SdpR is a bacterial transcriptional repressor, and here it was the target of a nanobody (VHH) of 117 residues.

Target sequence: MARSPTTADAFAAIAEPRRREILGILAGGIGEAAERDVTWIVEELGWPQPQVSKHLGVLRKVGLVSVVRKGRRRMYSLNGEELRPVYEWVKAYERYWDHQLKRIKDRAEQMERESSLKERSSHSGRT

Starting nanobody: QVQLVESGGGLVQPGGSLRLSCAASRSISIFDVVGWYRQAPGKERESVASHSLFGYTEYADSVKGRFTISRDNAKNTVYLQMNSLKPEDTAVYYCTTRPFDSSDRSWGQGTQVTVSS

Structure prediction before any mutation:
């Protein structure tokens, strides 16, 4: 008997960057949220079709995407409801992410200053 | 409903650049799809660029390689960097948002971009 996906299942599924890219595509870009067949997704991502199909299978198993048959095509779409626990978790940490982005920026700027100082010391020591 | 205010439009020569900004009245979730549409006189409004879940971006063919959408969540702002502008880019540019799982959009009031000699 299949069990309903849990919040843990959703987080495990999106831990893989390639599955996150697929979800972004299905959430839609210029238009609305989209139904896409495997061929369209393969062309958009430039990945081998077996890899796309494997990741779609994982997403379907945990309930993050649905598939329906339209004619001879299988059309995949995002189950937004099943992503809501992840959305709510991320929203609760919104201020934490803003702080971490500032820390990352400050650290990158520090590394740039340290690289400049290291470069000057190395250059100075060449006499 | 989120309120969106565009700025950064103006008159620019062909080949020039502009950066449009869109300030939101409250936080835009990283799960919101944000984008830019444009409408030239006598034409239908058309999608230009979008930024979706997990950083997926999409561009109209007519602007690929010239325009870049980005967002700064700390400033609650969406940007459109427009390079190598052409007279056919002349339009009112609108910022828009929608939830990732809905077609229910919020629209800005627009900013005019005019590309002319």
């Amino acid at each position: 008997m299949a069990r309903s996906p849990t919040t843990a299942d959703a987080f495990a599924a999106i831990a893989e960057p390639r599955r996150r890219e697929i979800l972004g595509i299905l959430a839609g870009g210029i238009g609305e949220a989209a139904e896409r067949d495997v061929t369209w997704i393969v062309e958009e991502l430039g990945w081998p079709q077996p890899q796309v199909s494997k990741h779609l299978g994982v997403l379907r198993k945990v309930g993050l995407v649905s598939v329906v048959r339209k004619g001879r095509r299988r059309m995949y779409s995002l189950n937004g409801e099943e992503l809501r626990p992840v959305y709510e978790w991320v929203k609760a940490y919104e201020r934490y992410w803003d702080h971490q982005l500032k820390r990352i920026k400050d650290r990158a700027e520090q590394m740039e200053r340290e690289s400049s100082l290291k470069e000057r010391s190395s250059h100075s020591g060449r006499t | 409903q989120v309120q969106l205010v565009e700025s950064g439009g103006g008159l620019v020569q062909p080949g020039g650049s502009l950066r449009l900004s869109c300030a939101a009245s409250r936080s835009i979730s990283i799960f919101d799809v944000v984008g830019w549409y444009r409408q030239a006189p006598g034409k239908e409004r058309e999608s230009v660029a979008s930024h979706s879940l997990f950083g997926y971006t999409e561009y109209a063919d007519s602007v690929k390689g010239r325009f870049t959408i980005s967002r700064d969540n700390a400033k609650n702002t969406v940007y459109l960097q427009m390079n190598s502008l052409k007279p056919e880019d002349t339009a009112v540019y609108y910022c828009t948002t929608r939830p990732f799982d809905s077609s229910d959009r919020s629209w800005g009031q627009g900013t005019q971009v005019t590309v002319s000699s």

The site on SdpR was largely helical. One part ran from Ile14 to Ala27 and continued into a glycine-rich loop, Gly28 to Gly31, with Glu44 and Leu45 nearby. The other took in the strand residue Leu78 and the helical stretch from Gly80 to Asp98. Residues are numbered sequentially along each chain, so nanobody positions do not follow an antibody numbering scheme. All structures and effects described here are computed predictions, and none was checked by experiment.

## Round 1

With S29F/L53W/E58R, the nanobody was predicted to bind far more weakly than the starting design. Its Ser29 had only grazed the target's Tyr87, while Leu53 had rested on target Ala27 and Glu58 on target Gly29 and Ile30. The variant had no reliable binding pose. Larger side chains and a reversed charge could each have disturbed the fit, but their effects could not be separated.

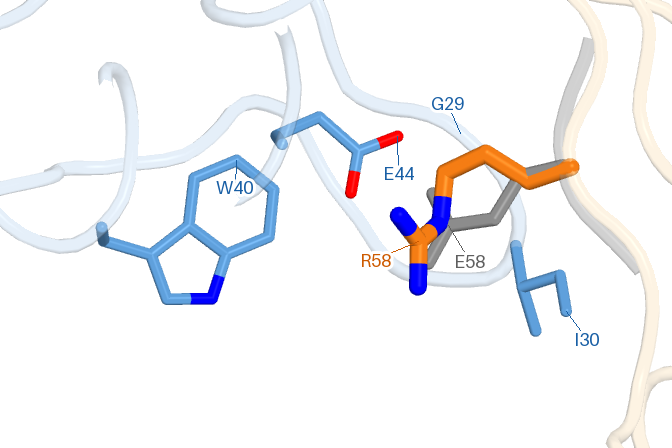
E58R, laid onto the earlier design's pose near Gly29, Ile30, Trp40 and Glu44, with the old side chain gray, the new one orange and target residues blue. The close-ups each come from a single predicted structure, whose polar contacts are dashed; only those that persist from model to model count as bonds in the text.

## Round 2

V33N/L53V/Y56R was predicted to bind much more weakly than the starting design, and the model could not place it with confidence. The substitutions put a polar group at nanobody position 33, near target Ala27 and Gly28, and shortened the neighboring Leu53. They also removed Tyr56, which had covered target Gly24 and Ile25 and hydrogen-bonded to Glu44. Any of these changes might have been responsible.

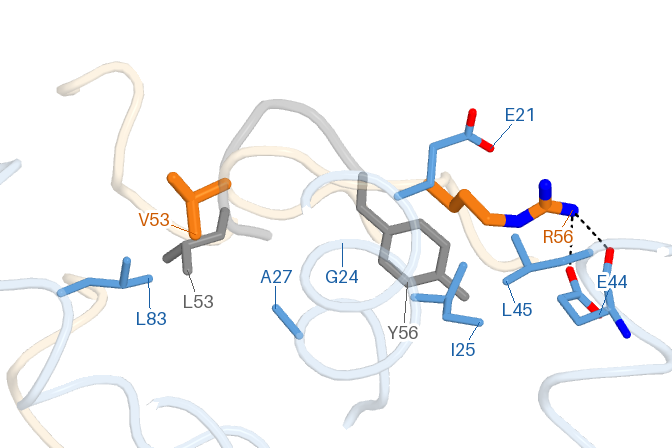
Y56R and L53V, with target Glu21, Gly24, Ile25, Ala27, Glu44 and Leu83.

## Round 3

F54E, in CDR2, was predicted to bind far more weakly and left no credible pose. The nanobody's Phe54 had lain against target Arg20 and Leu23. Although glutamate might seem a natural partner for arginine, the result suggested that this spot needed a broad nonpolar surface more than a complementary charge.

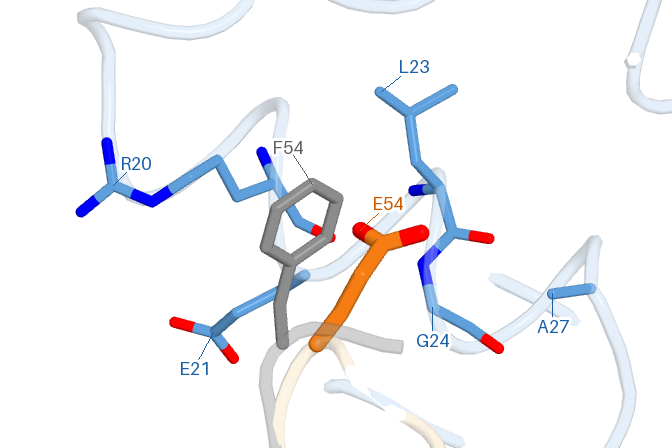
F54E, laid onto the earlier design's pose beside target Arg20, Glu21 and Leu23.

## Round 4

R105H, in CDR3, was predicted to bind more tightly and became the best design so far. Arg105 had hydrogen-bonded to the backbone of target Gly31, whereas histidine bonded to the backbone of both Ile30 and Gly31. The nanobody's Val33 and Tyr37 also came to pack against target Ile30, as Ser47 and Glu58 let go of it. The compact ring may have allowed the target loop to settle more snugly.

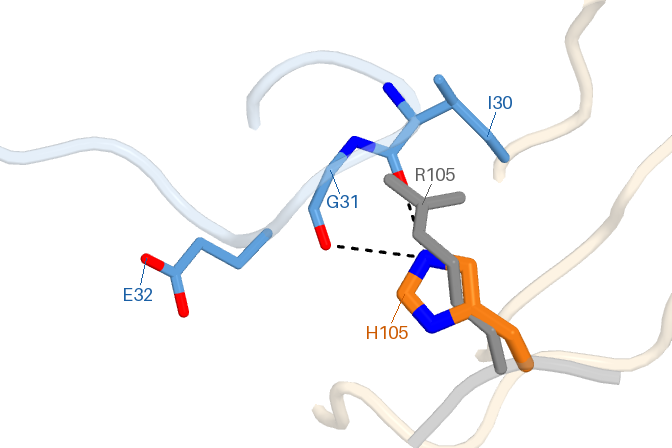
R105H beside target Ile30, Gly31 and Glu32.

## Round 5

Adding E58L gave a design that was predicted to bind more tightly, and it was carried forward with His105. Glu58, in CDR2, had by then formed a salt bridge with target Arg36, and leucine traded this for packing on Gly28. Nearby, the nanobody's Leu53 reached target Leu23, and Tyr56 reached Glu21 and Leu45. Exposed salt bridges often contribute little, so closer packing across CDR2 plausibly outweighed the loss.

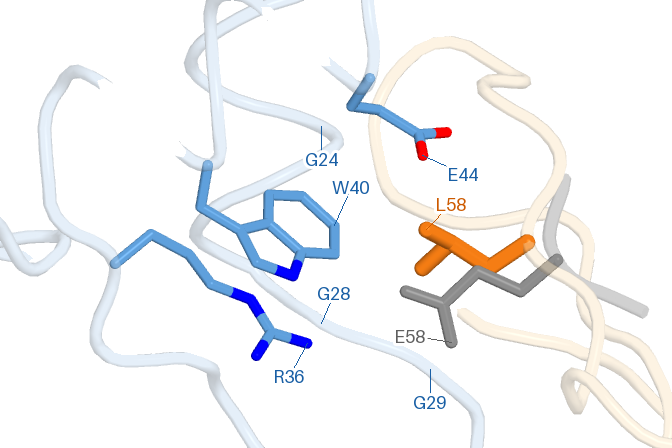
E58L among target Gly24, Gly28, Gly29, Arg36 and Glu44.

## Round 6

T96S was predicted to bind more weakly than the best design so far and was set aside. Thr96, at the base of CDR3, had touched target Ile30, but serine made no lasting contact. The nanobody's Val33 and Tyr37 lost their hold on that isoleucine too. Threonine's methyl group probably helped complete a small nonpolar cradle around it.

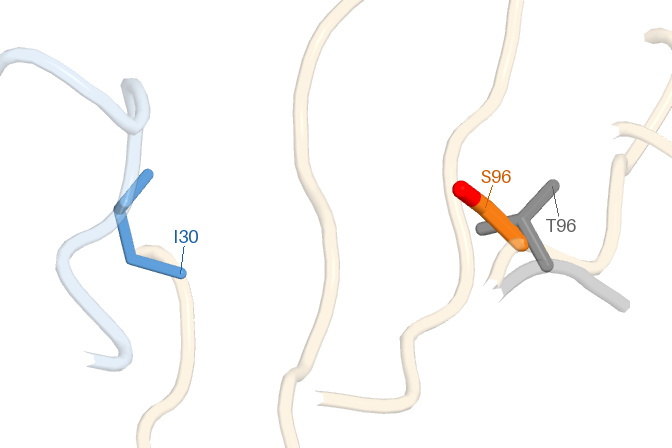
T96S next to target Ile30.

## Round 7

S27R left predicted binding essentially unchanged and was not kept. Ser27, in CDR1, had made no steady contact, and arginine reached out to form a salt bridge with target Asp98. At the edge of the interface, such a pair may only just repay the cost of shedding water and immobilizing a long side chain.

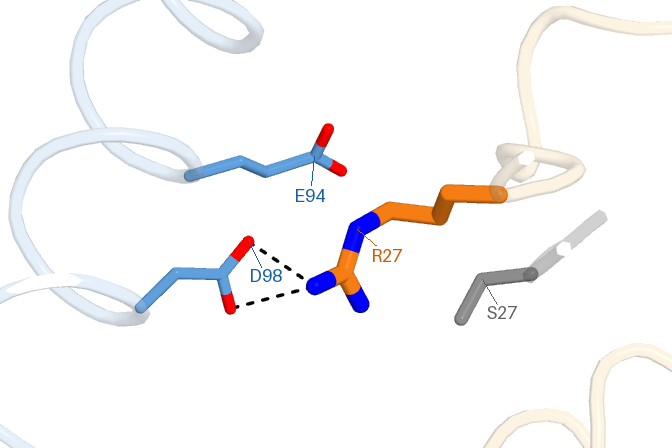
S27R near target Glu94 and Asp98.

## Round 8

The F31W/T97R/F100V variant was predicted to bind more weakly and was dropped. In the nanobody, Trp31 kept the contacts of Phe31 with target Val86 and Tyr87 but lost Val90, and Arg97 found no partner. Val100 barely reached the target, where Phe100 had packed against Leu78, Gly80, Leu83 and Tyr87. Poorer coverage of this hydrophobic face was a likely cause, though no single substitution could be blamed.

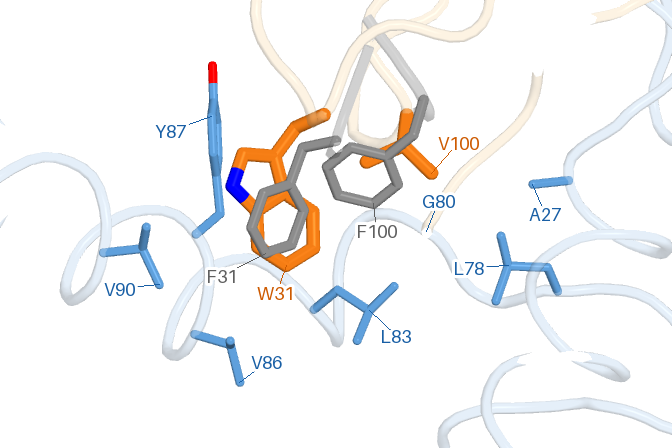
F100V and F31W, with target Leu78, Gly80, Leu83, Val86, Tyr87 and Val90.

## Round 9

On its own, L53V was predicted to bind much more weakly than the best design so far. The nanobody's Leu53 had spanned target Leu23 and Ala27, while valine reached only Ala27. Its Tyr56 also stopped packing on target Glu44, and Arg98 lost target Ile30. Valine is shorter and branches close to the backbone, so it probably left a gap against the helix.

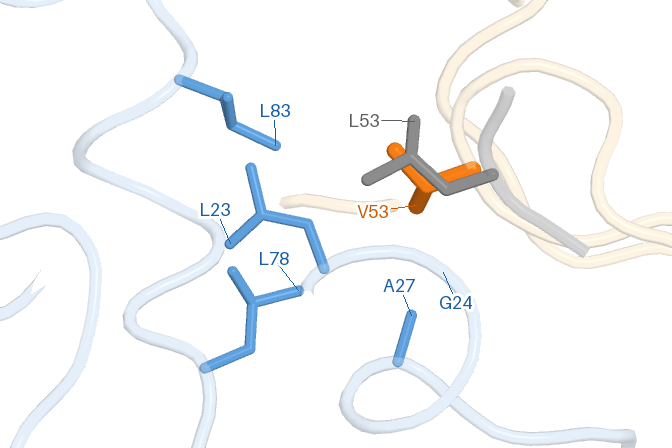
L53V facing target Leu23, Gly24, Ala27 and Leu83.

## Round 10

R98W, in CDR3, was predicted to bind far more weakly. Arg98 had hydrogen-bonded to the backbone of target Ala27, Gly29 and Ile30, and had packed against Ile30 and Glu32. Tryptophan retained only the packing on Ile30. A glycine-rich loop exposes backbone carbonyls, which arginine can engage from several directions, and a rigid indole apparently could not replace that network.

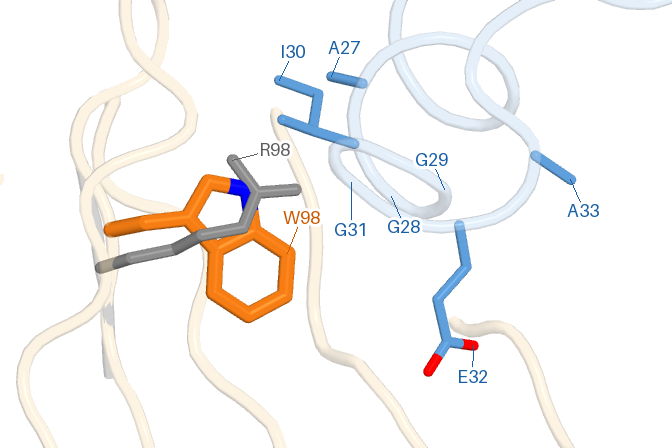
R98W beside the target segment from Ala27 to Ala33.

## Round 11

F100W was predicted to bind more weakly, so phenylalanine stayed at this CDR3 position. Tryptophan still lay on target Gly80, Leu83 and Tyr87, but exchanged Leu78 for Arg84, and the nanobody's Asp101 stopped packing on Gly80. The larger ring may have fitted the patch less well and displaced its neighbor.

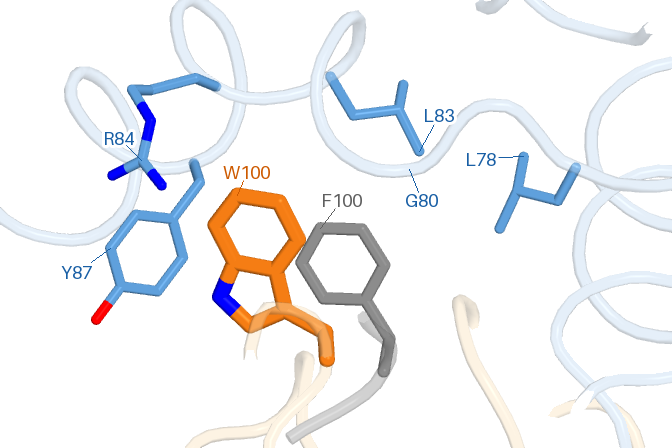
F100W against target Leu78, Gly80, Leu83, Arg84 and Tyr87.

## Round 12

With F31S, the nanobody was predicted to bind much more weakly. Phe31, in CDR1, had covered target Val86, Tyr87 and Val90, whereas serine touched only Tyr87. A small polar side chain presumably left the valines uncovered, and a new salt bridge from nanobody Lys64 to target Glu44 did not compensate.

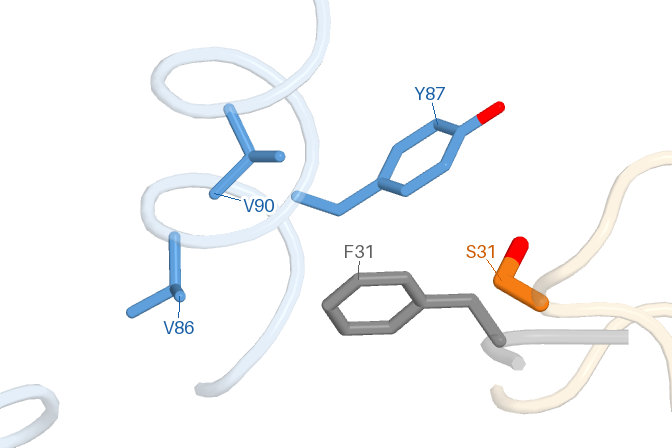
F31S opposite target Val86, Tyr87 and Val90.

## Round 13

V33A/S52D/Y56G was predicted to bind far more weakly, with no dependable pose. In the nanobody, Val33 had packed on target Gly29 and Ile30, and Ser52 had hydrogen-bonded to the backbone of Gly24 and Gly28. Tyr56 had covered a patch extending from target Glu21 to Leu45. The substitutions stripped away packing surface and put a negative charge near backbone carbonyls, either of which could have been costly.

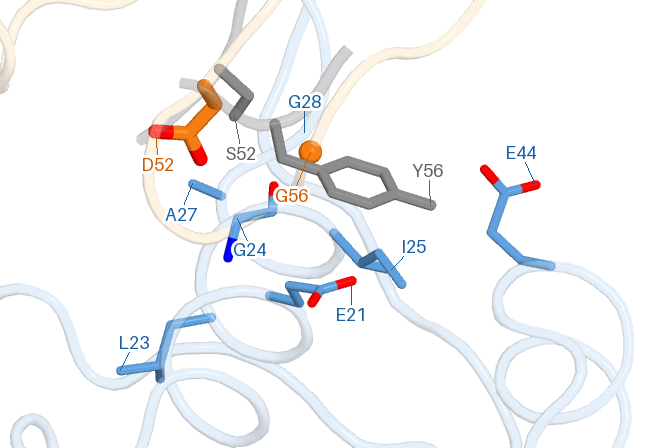
Y56G and S52D, laid onto the earlier design's pose near target Glu21, Gly24, Ile25, Gly28 and Glu44.

## Round 14

Y56L/F100Y/D101Q was predicted to bind more weakly and was not retained. The nanobody's Leu56 stayed on target Glu21, Gly24 and Ile25, but lost Leu45 and the hydrogen bond to Glu44. Tyr100 gained a hydrogen bond to the target's Gly80 backbone while leaving Leu78, and Gln101 gave up the salt bridge from Asp101 to target Arg84. Together, the losses seemed to outweigh the new bond.

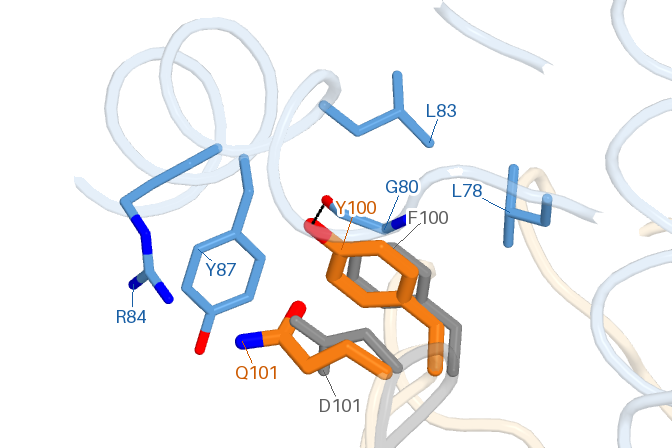
F100Y and D101Q, with target Leu78, Gly80, Leu83, Arg84 and Tyr87.

## Round 15

S27R/T97S/P99L was predicted to bind more tightly and became the best design so far. The nanobody's Arg27 again paired with target Asp98, and Ser97 made no steady contact. Leu99 packed against target Tyr87, where proline had found no lasting partner. Because S27R alone had been neutral, the gain probably involved the CDR3 substitutions, through added packing or a freer backbone, but neither was tried alone.

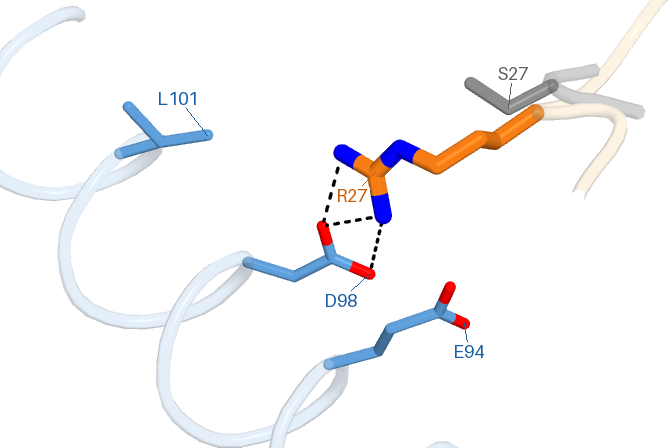
S27R with target Glu94, Asp98 and Leu101.

## Round 16

F54M was predicted to bind more weakly than the new best design. The nanobody's Phe54 had sat among target Ile14, Arg20, Leu23 and Leu83, and methionine kept only Arg20. As with glutamate earlier, a flexible chain appeared unable to fill the space occupied by the flat ring, even though this one was nonpolar.

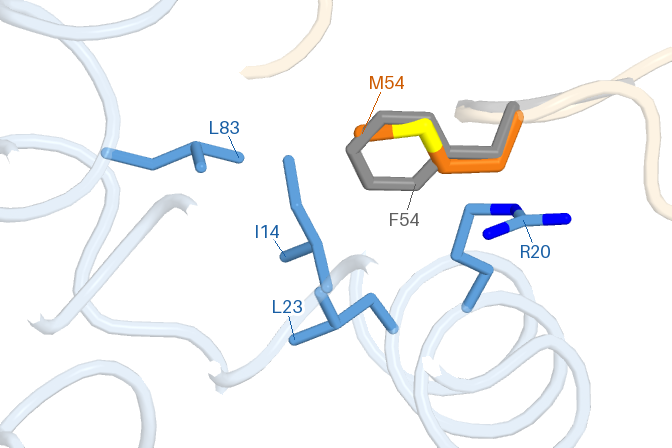
F54M among target Ile14, Arg20, Leu23 and Leu83.

## Round 17

S29R/L99S/D101W was predicted to bind much more weakly and was discarded. The nanobody's Arg29 made no steady contact, and Ser99 lost the packing on target Tyr87. Trp101 spread across the target from Gly80 to Tyr87 but gave up the salt bridge to Arg84, while nanobody Leu53 and Phe54 both lost target Leu83. The bulky ring may have pushed the interface out of alignment, although its effect was not isolated.

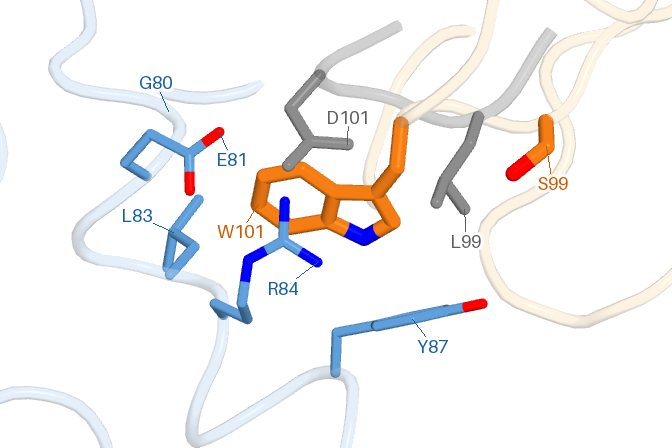
D101W and L99S, with target Gly80, Glu81, Leu83, Arg84 and Tyr87.

## The final design

The best design overall came from round 15 and carried S27R/E58L/T97S/P99L/R105H. It was predicted to bind far more tightly than the starting nanobody, with a confidently modelled interface.

Final nanobody: QVQLVESGGGLVQPGGSLRLSCAASRRISIFDVVGWYRQAPGKERESVASHSLFGYTLYADSVKGRFTISRDNAKNTVYLQMNSLKPEDTAVYYCTSRLFDSSDHSWGQGTQVTVSS

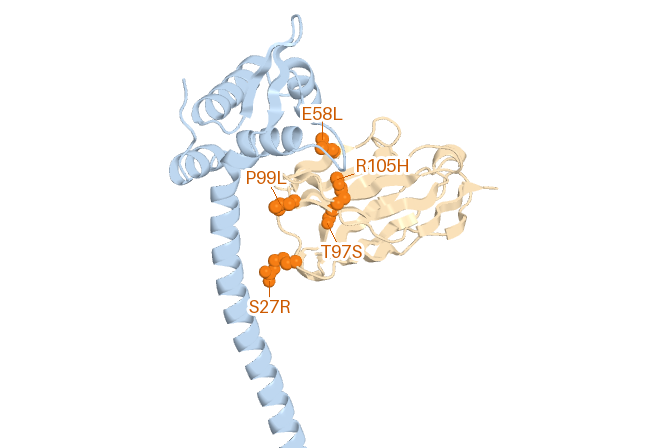
The whole final complex, with the target pale blue, the nanobody pale orange and the side chains that differ from the start as orange spheres.

## What SdpR wants from a binder

On the target's helices, the predictions favored closely fitted hydrophobic side chains. These were the nanobody's Phe31 on target Val86, Tyr87 and Val90, Leu53 on Leu23 and Ala27, Phe54 between Arg20 and Leu83, and Phe100 on Gly80, Leu83 and Tyr87. Shrinking position 31 or 53, removing the ring at 54 or enlarging it at 100 all weakened predicted binding.

At the target's glycine-rich loop, the predictions favored backbone hydrogen bonds from the nanobody's Arg98 and His105, with Thr96 against target Ile30 and Leu58 against Gly28. Tryptophan at 98 and serine at 96 were changes to avoid. The nanobody's Val33, Ser52, Tyr56, Leu99 and Asp101 also made contacts worth preserving, although they were only ever changed in combination.

Overall, the predictions favored precise packing and bonds to the loop backbone over added bulk or an extra salt bridge at the rim.